A binder for this site has to satisfy two kinds of chemistry at once. Exposed leucine, isoleucine and valine side chains on the target's helices invite nonpolar cover, while nearby polar groups need hydrogen-bond partners if they are to give up water. The target is a DUF4286 domain-containing protein from an unclassified Ignavibacteriales bacterium, and the binder is a nanobody. Every structure and effect on binding described here is a computed prediction, not a measurement.

Target sequence: MIYYKVNISLNKNIENKWLDWMNKIHVPEVLNTGYFLGHKILKNIQPENDQDKVEYTIMYECESINKYLEYSVKAAPELQKKHTELFKGTFTANREILEAI

Starting nanobody: EVQLVESGGGLVQPGGSLRLSCAASGRTFFFLDMGWYRQAPGKGRELVAGIISGVDVTGYADSVKGRFTISRDNAKNTLYLQMNSLRPEDTAVYYCAFAQYYDPQEYGDGEAYWGQGTLVTVSS

A model of the two together, with the target as the first chain:
């Protein structure tokens, strides 16, 4: 099992708008690509040192390295662009690929 | 601007070998997930082989396992596909592709970069 981990730091003032859009639109679109088996959205309750920010992790379950690689080239750019168009200037993100052992 | 140039395609008999190269150039260095894709006439682009950025973790399509080997030379910004034991069903245009890690402060939006393709024909 591969986990595609997206770490996001958001301005507090857009948190509710971001969560609503993530749950209603973005995560369904990511799952509808067919590359992932499921997801979890996690809020970091011990965020680093910036009281104007909140931190989230989205974990997508992925069957294989091949499925992740196809997603990253074929689907991810357009989906990430939609996120940026709505939230540019209000977030930072990084990504990790994890394997269950 | 990132540019990808594929080379090494051509006509080869069944059972033959080819080595594809993909030279990357541009103004910036990215940590990229990399791969070779192929498109047969009337079909979509499918993953043939890929490498996760910064490590030697690879994935191969089942149809090419044991016959194809992906590799890279980071010093030359070049991705390779060694294709052995070629079959007529391997006939396609082969594309290299790189996926950029998203960081809106440094790299802009998430981007994929595709080459123009190199034709591989496997025929008697």
């Amino acid at each position: 099992m591969i986990y595609y981990k997206v770490n996001i730091s958001l301005n507090k003032n857009i948190e509710n708008k971001w969560l609503d859009w993530m749950n209603k639109i973005h995560v369904p679109e990511v799952l509808n690509t067919g590359y992932f088996l499921g997801h979890k959205i996690l809020k970091n309750i011990q965020p680093e040192n910036d009281q104007d920010k909140v931190e989230y992790t989205i974990m997508y379950e992925c069957e294989s390295i091949n499925k992740y690689l196809e997603y990253s080239v074929k689907a991810a750019p357009e989906l990430q662009k939609k996120h940026t168009e709505l939230f540019k200037g209000t977030f930072t993100a990084n990504r990790e690929i994890l394997e269950a052992i | 601007e990132v540019q990808l140039v594929e080379s090494g395609g051509g006509l080869v008999q069944p059972g033959g070998s080819l080595r594809l190269s993909c030279a990357a150039s541009g103004r910036t260095f990215f940590f990229l997930d990399m791969g070779w894709y192929r498109q047969a006439p009337g079909k979509g682009r499918e993953l043939v082989a890929g490498i996760i950025s910064g490590v030697d973790v690879t994935g191969y399509a089942d149809s090419v396992k044991g016959r194809f080997t992906i590799s890279r030379d980071n010093a030359k910004n070049t991705l390779y596909l060694q294709m052995n034991s070629l079959r007529p069903e391997d006939t396609a245009v082969y594309y290299c592709a790189f996926a950029q890690y998203y960081d809106p402060q440094e790299y802009g939006d998430g981007e994929a970069y595709w080459g123009q393709g190199t034709l591989v024909t496997v025929s008697s």

Numbering runs sequentially along each chain, not by an antibody scheme. At the start, the binder's framework residues Y37, L47 and W114, with I52 of CDR2, cover a helical patch formed by the target's I65, L69 and V73. CDR3 reaches across to the target's Q80, T84 and the strand from F91 to R95. Substitutions are always in the binder, and each mutant is built from and compared with the incumbent, the best design so far.

I51Y scores level with the starting design. This CDR2 position only grazes the target's L69, whether it holds isoleucine or tyrosine, so the added ring finds nothing new to cover. The starting design remains the incumbent.

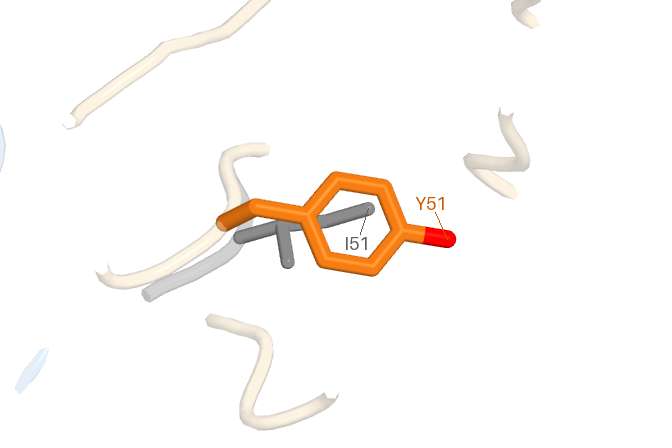
I51Y, with no target residue near enough to draw; close-ups show old side chains in gray, new ones in orange and target residues in blue. Dashes in these pictures mark polar contacts in a single prediction; the description keeps to bonds found in a majority of the models.

G59R+A99Y+D109N scores far below the incumbent, and the mutant cannot be placed reliably on the target. In the incumbent, G59 of CDR2 skims the target's I65 and N66, while in CDR3, A99 rests on target S72 and V73 and D109 hydrogen-bonds to target T84. Two small residues become large, so crowding is plausible, but no single substitution can be blamed.

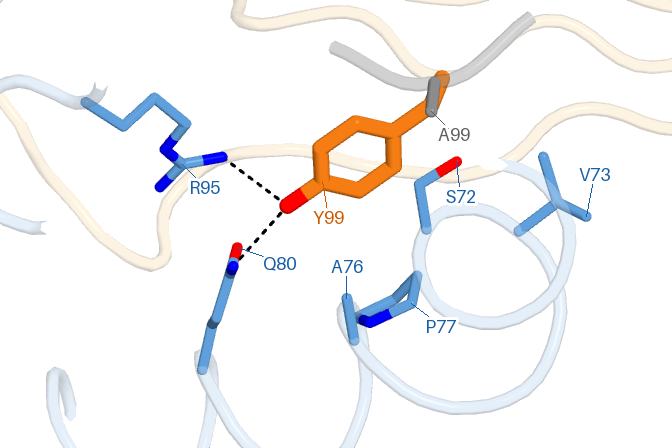
A99Y beside the target's S72, V73, A76, P77, Q80 and R95.

With D33W+D109Q+E111V, predicted affinity is lower. In CDR1, tryptophan covers the target's Y68, L69 and S72 but lacks the aspartate's hydrogen bond to Y68. In CDR3, Q109 lets go of target T84, and V111 makes no lasting contact. The binder shifts, gaining contacts on the target's strand while its framework loses hold of target E70 and K74, apparently a poor exchange.

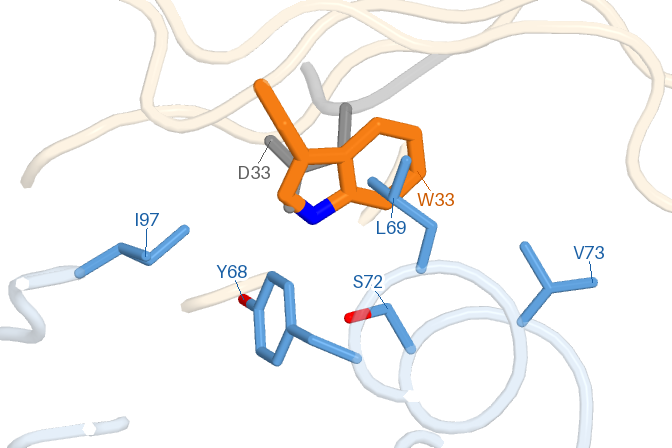
D33W with the target's Y68, L69, S72, V73 and I97.

I52F+V57I+G110Y is far inferior by the score. F52 keeps the isoleucine's contacts and adds the target's I97, though I57 nearly loses target I65. In CDR3, Y110 lies along the target helix from S72 to Q80 and hydrogen-bonds to the S72 backbone, while the binder's A99 loses target V73. The contacts do not readily explain so large a drop.

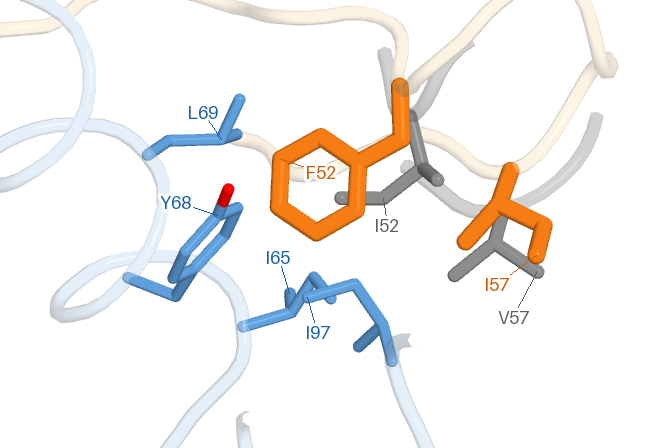
I52F and V57I near the target's I65, Y68, L69 and I97.

D33N alone leaves the score essentially unchanged. Asparagine keeps the hydrogen bond to the target's Y68 and still rests on target L69. A neutral amide of similar size serves as well as the carboxylate, which suggests that the charge is dispensable.

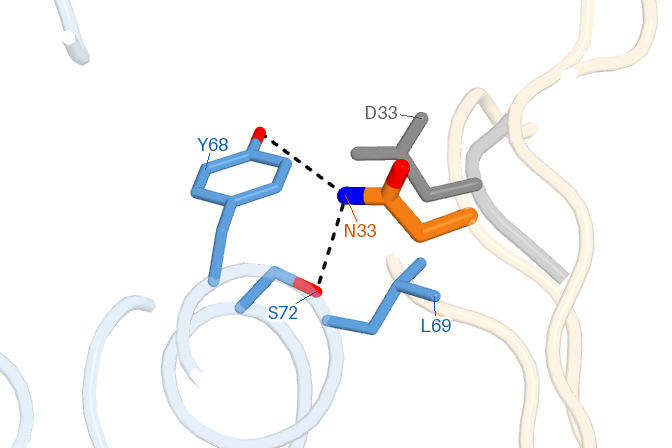
D33N next to the target's Y68, L69 and S72.

Y102S+P104G+D109K also scores about even with the incumbent. Serine surrenders the tyrosine's packing on the target's Q80, F91, A93 and R95, and both Y102 and D109 lose their hydrogen bonds to target T84. G104 trades proline's contact with target F91 for a backbone hydrogen bond to target A93. Either that bond compensates, or this part of CDR3 contributes less than its many contacts imply.

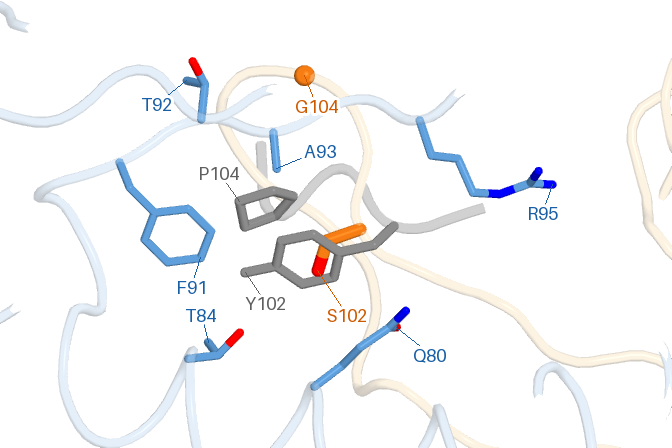
Y102S and P104G facing the target's Q80, T84, F91, T92, A93 and R95.

For G50I+V57I+A112F, predicted affinity is far lower, and no dependable binding arrangement emerges. All three positions face the nonpolar patch in the incumbent: G50 near the target's L69, V57 on its I65, and A112 of CDR3 on its V73. Hydrophobic side chains suit such a surface only if they fit, and these probably overfill the space.

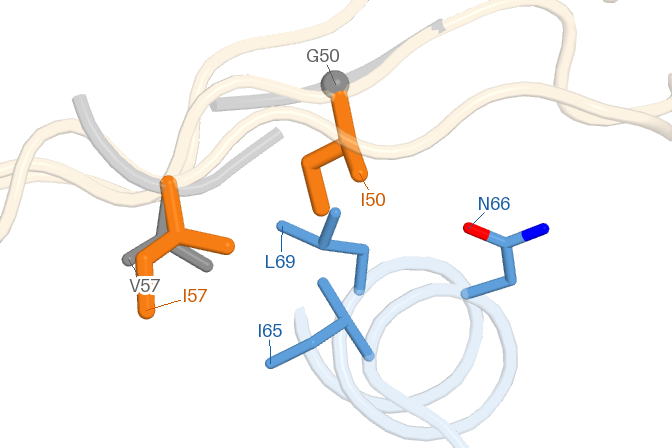
V57I and G50I overlaid on the incumbent's pose, with the target's I65, N66 and L69.

I52L+E111S scores neither above nor below the incumbent to any real degree. Leucine covers the target's I65, Y68 and L69 as isoleucine does, and also reaches its I97, while some CDR3 packing slips away. Position 111 only brushes target P77 before and after. Either aliphatic shape seems acceptable at 52.

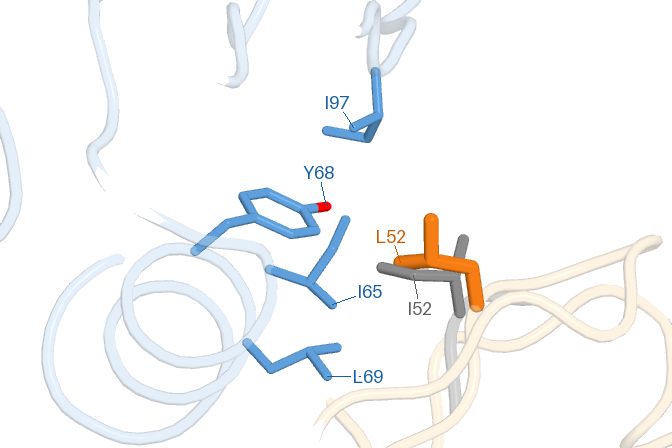
I52L against the target's I65, Y68, L69 and I97.

E106R makes no appreciable difference to the score. Neither side chain at this CDR3 position holds a contact with the target, so the reversed charge has no evident partner. The starting design is still the incumbent.

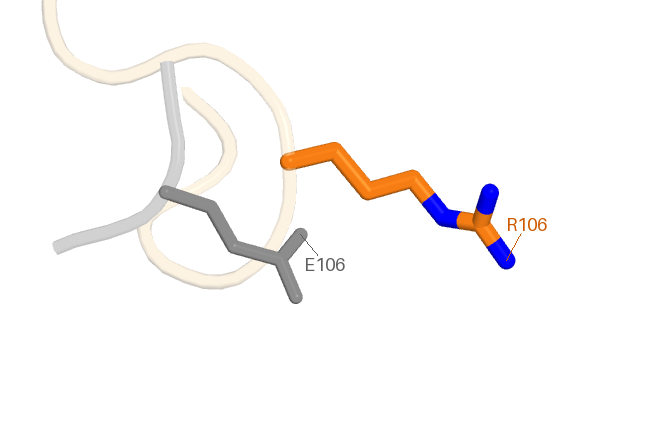
E106R, with no target residue close enough to be shown.

D33N+A99V+Y102D scores above the incumbent and replaces it. N33 now hydrogen-bonds to the target's S72 as well as its Y68. V99 sets a slightly larger nonpolar group on target V73, and D102 abandons the tyrosine's contacts altogether. CDR3 appears to settle differently, with Y107 on target A93 and N94 and the G110 backbone bonded to target Q80. D33N was neutral alone, so the gain probably needs one or both of the other substitutions.

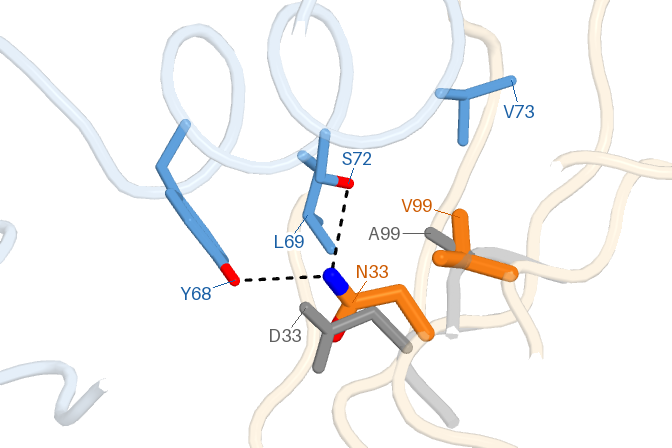
D33N and A99V with the target's Y68, L69, S72 and V73.

G50Y+Y107K falls far below the new incumbent, with no trustworthy placement on the target. A ring replaces the glycine next to the target's L69, and a flexible cation replaces the aromatic side chain lying on target A93 and N94. Either could be responsible, although this is another poor result with a larger residue at 50.

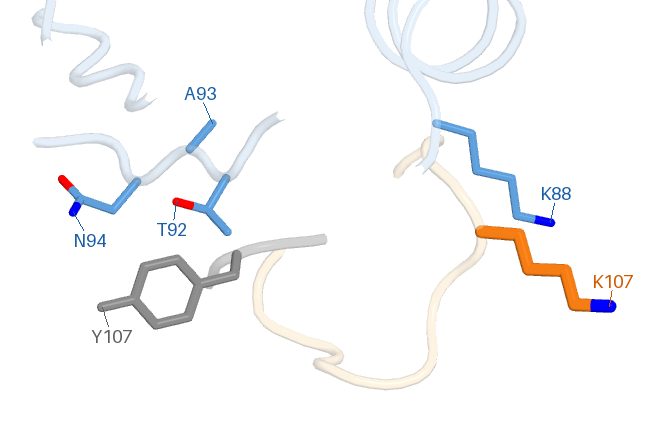
Y107K superimposed on the incumbent's pose, near the target's K88, T92, A93 and N94.

L32M+Y101L is inferior by the score. In CDR1, methionine makes the same glancing contact with the target's Y68 as leucine. In CDR3, L101 loses the tyrosine's faint contacts with target Q80 and R95, while the binder's I52 regains target L69. Such small changes leave the decline unexplained.

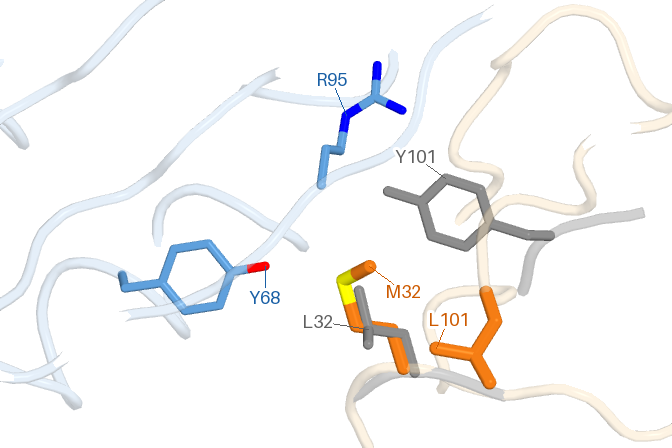
Y101L and L32M, with the incumbent overlaid on the mutant's pose, near the target's Y68 and R95.

Predicted affinity is far lower for N33L+D109N, whose position on the target is too uncertain to read. Leucine cannot make the hydrogen bonds that N33 offers the target's Y68 and S72, and leaving those hydroxyls covered but unpaired may be costly. Asparagine at 109 could also weaken the bond to target T84, although losing that bond was tolerated in the mutant carrying D109K.

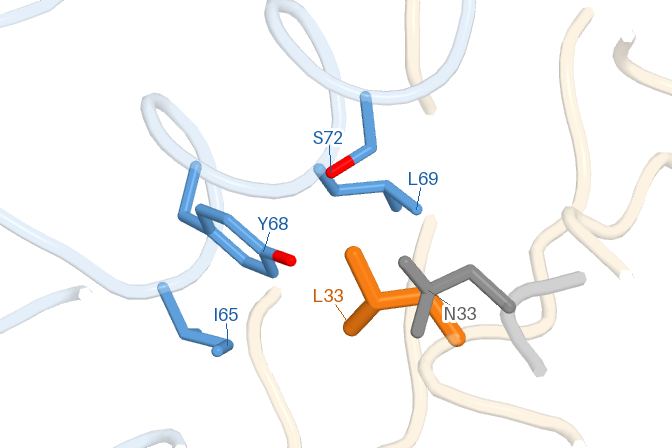
N33L among the target's I65, Y68, L69 and S72.

G110S scores far above the incumbent and takes its place. Serine keeps the backbone hydrogen bond to the target's Q80 and adds another through its hydroxyl. Elsewhere, the binder's Y107 gains target T84, I52 gains target L69 and A97 gains target V73, though N33 loses its bond to target Y68. This lone substitution earns the credit, probably because a small polar side chain pairs well with glutamine and steadies a loop that glycine leaves flexible.

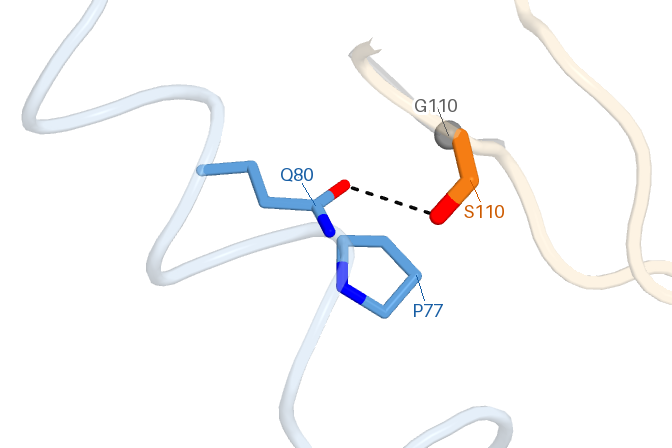
G110S beside the target's P77 and Q80.

F29G+Y101L is superior by the score and becomes the incumbent. Neither position 29 in CDR1 nor position 101 holds a contact with the target before or after, and the binder even loses packing from Y37 on target K74 and from A97 on target V73. The contacts offer no explanation. An indirect effect on loop shape is possible, but Y101L also appeared in an inferior mutant, so it cannot be called beneficial by itself.

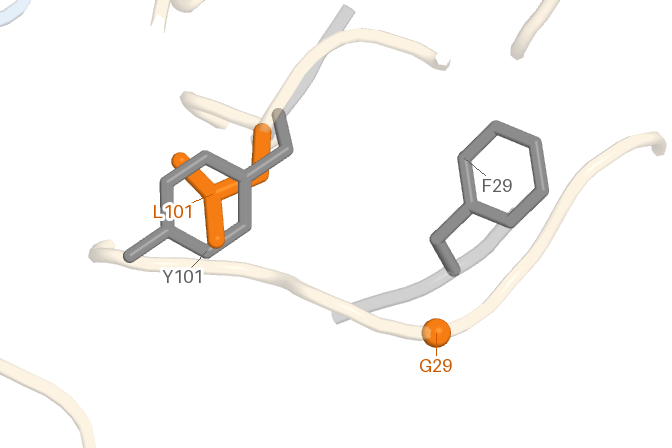
F29G and Y101L, with no target residue within drawing range.

G50V+G59L+V99M scores far below the incumbent and yields no credible arrangement of the complex. The two glycines lie close to the target's I65, N66 and L69, and V99 already meets target V73. Every substitution adds bulk against the helix, so crowding is again the likely cause.

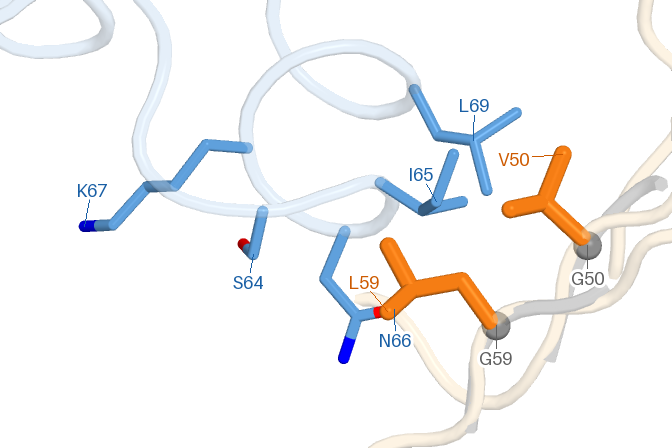
G59L and G50V laid over the incumbent's pose, with the target's S64, I65, N66, K67 and L69.

With E106P, predicted affinity holds steady and the incumbent stays. By now E106 rests on the target's T92 and forms a backbone hydrogen bond with its A93. Proline gives up the packing but keeps the bond, suggesting that the main chain matters more here than the side chain.

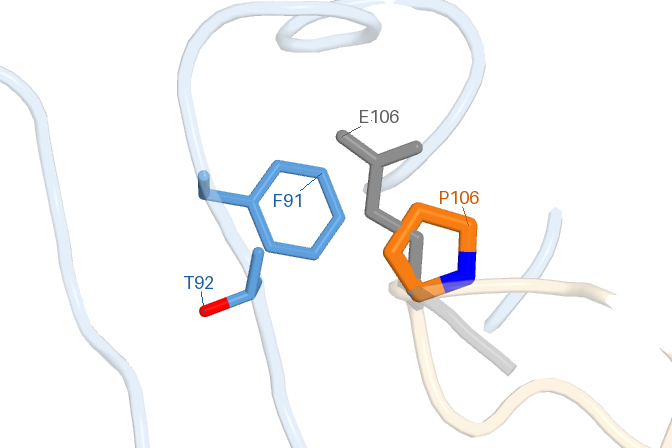
E106P near the target's F91 and T92.

The best design overall carries F29G+D33N+A99V+Y101L+Y102D+G110S. It scores far above the starting nanobody, and its interface is predicted with confidence.

Final nanobody: EVQLVESGGGLVQPGGSLRLSCAASGRTGFFLNMGWYRQAPGKGRELVAGIISGVDVTGYADSVKGRFTISRDNAKNTLYLQMNSLRPEDTAVYYCAFVQLDDPQEYGDSEAYWGQGTLVTVSS

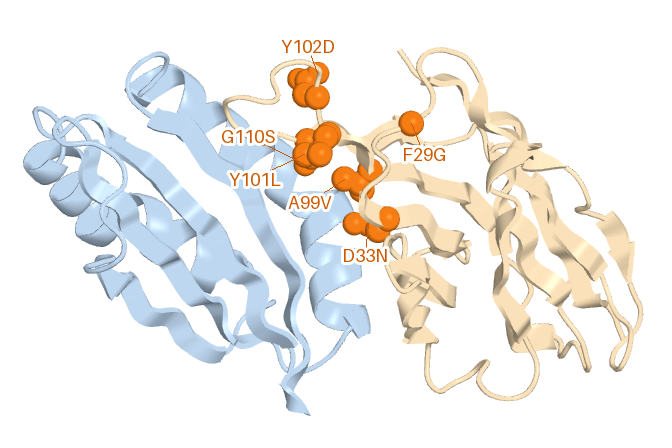
The final complex, with the target in pale blue, the binder in pale orange and side chains that differ from the start as orange spheres.

The predictions favor close nonpolar cover of the target's I65, L69 and V73, supplied by the binder's Y37, L47, I52, V57, V99, A112 and W114, with framework hydrogen bonds along the same helix. They favor a small polar residue at binder position 33, near the target's Y68 and S72. Most clearly, they favor serine at 110 to pair with the target's Q80. Around it, the binder's D109 bonds to target T84, Y107 lies on target T84, K88 and F91, and the CDR3 backbone bonds to target A93 and R95.

What the predictions disfavor is mainly extra bulk against the helix. Every mutant that enlarges the binder's G50 or G59, takes position 99 beyond valine, or puts a large hydrophobic residue at 33 or 110 scores lower, although each carries other substitutions too. The safer choice is to keep those positions small and give nearby polar target groups a hydrogen-bond partner.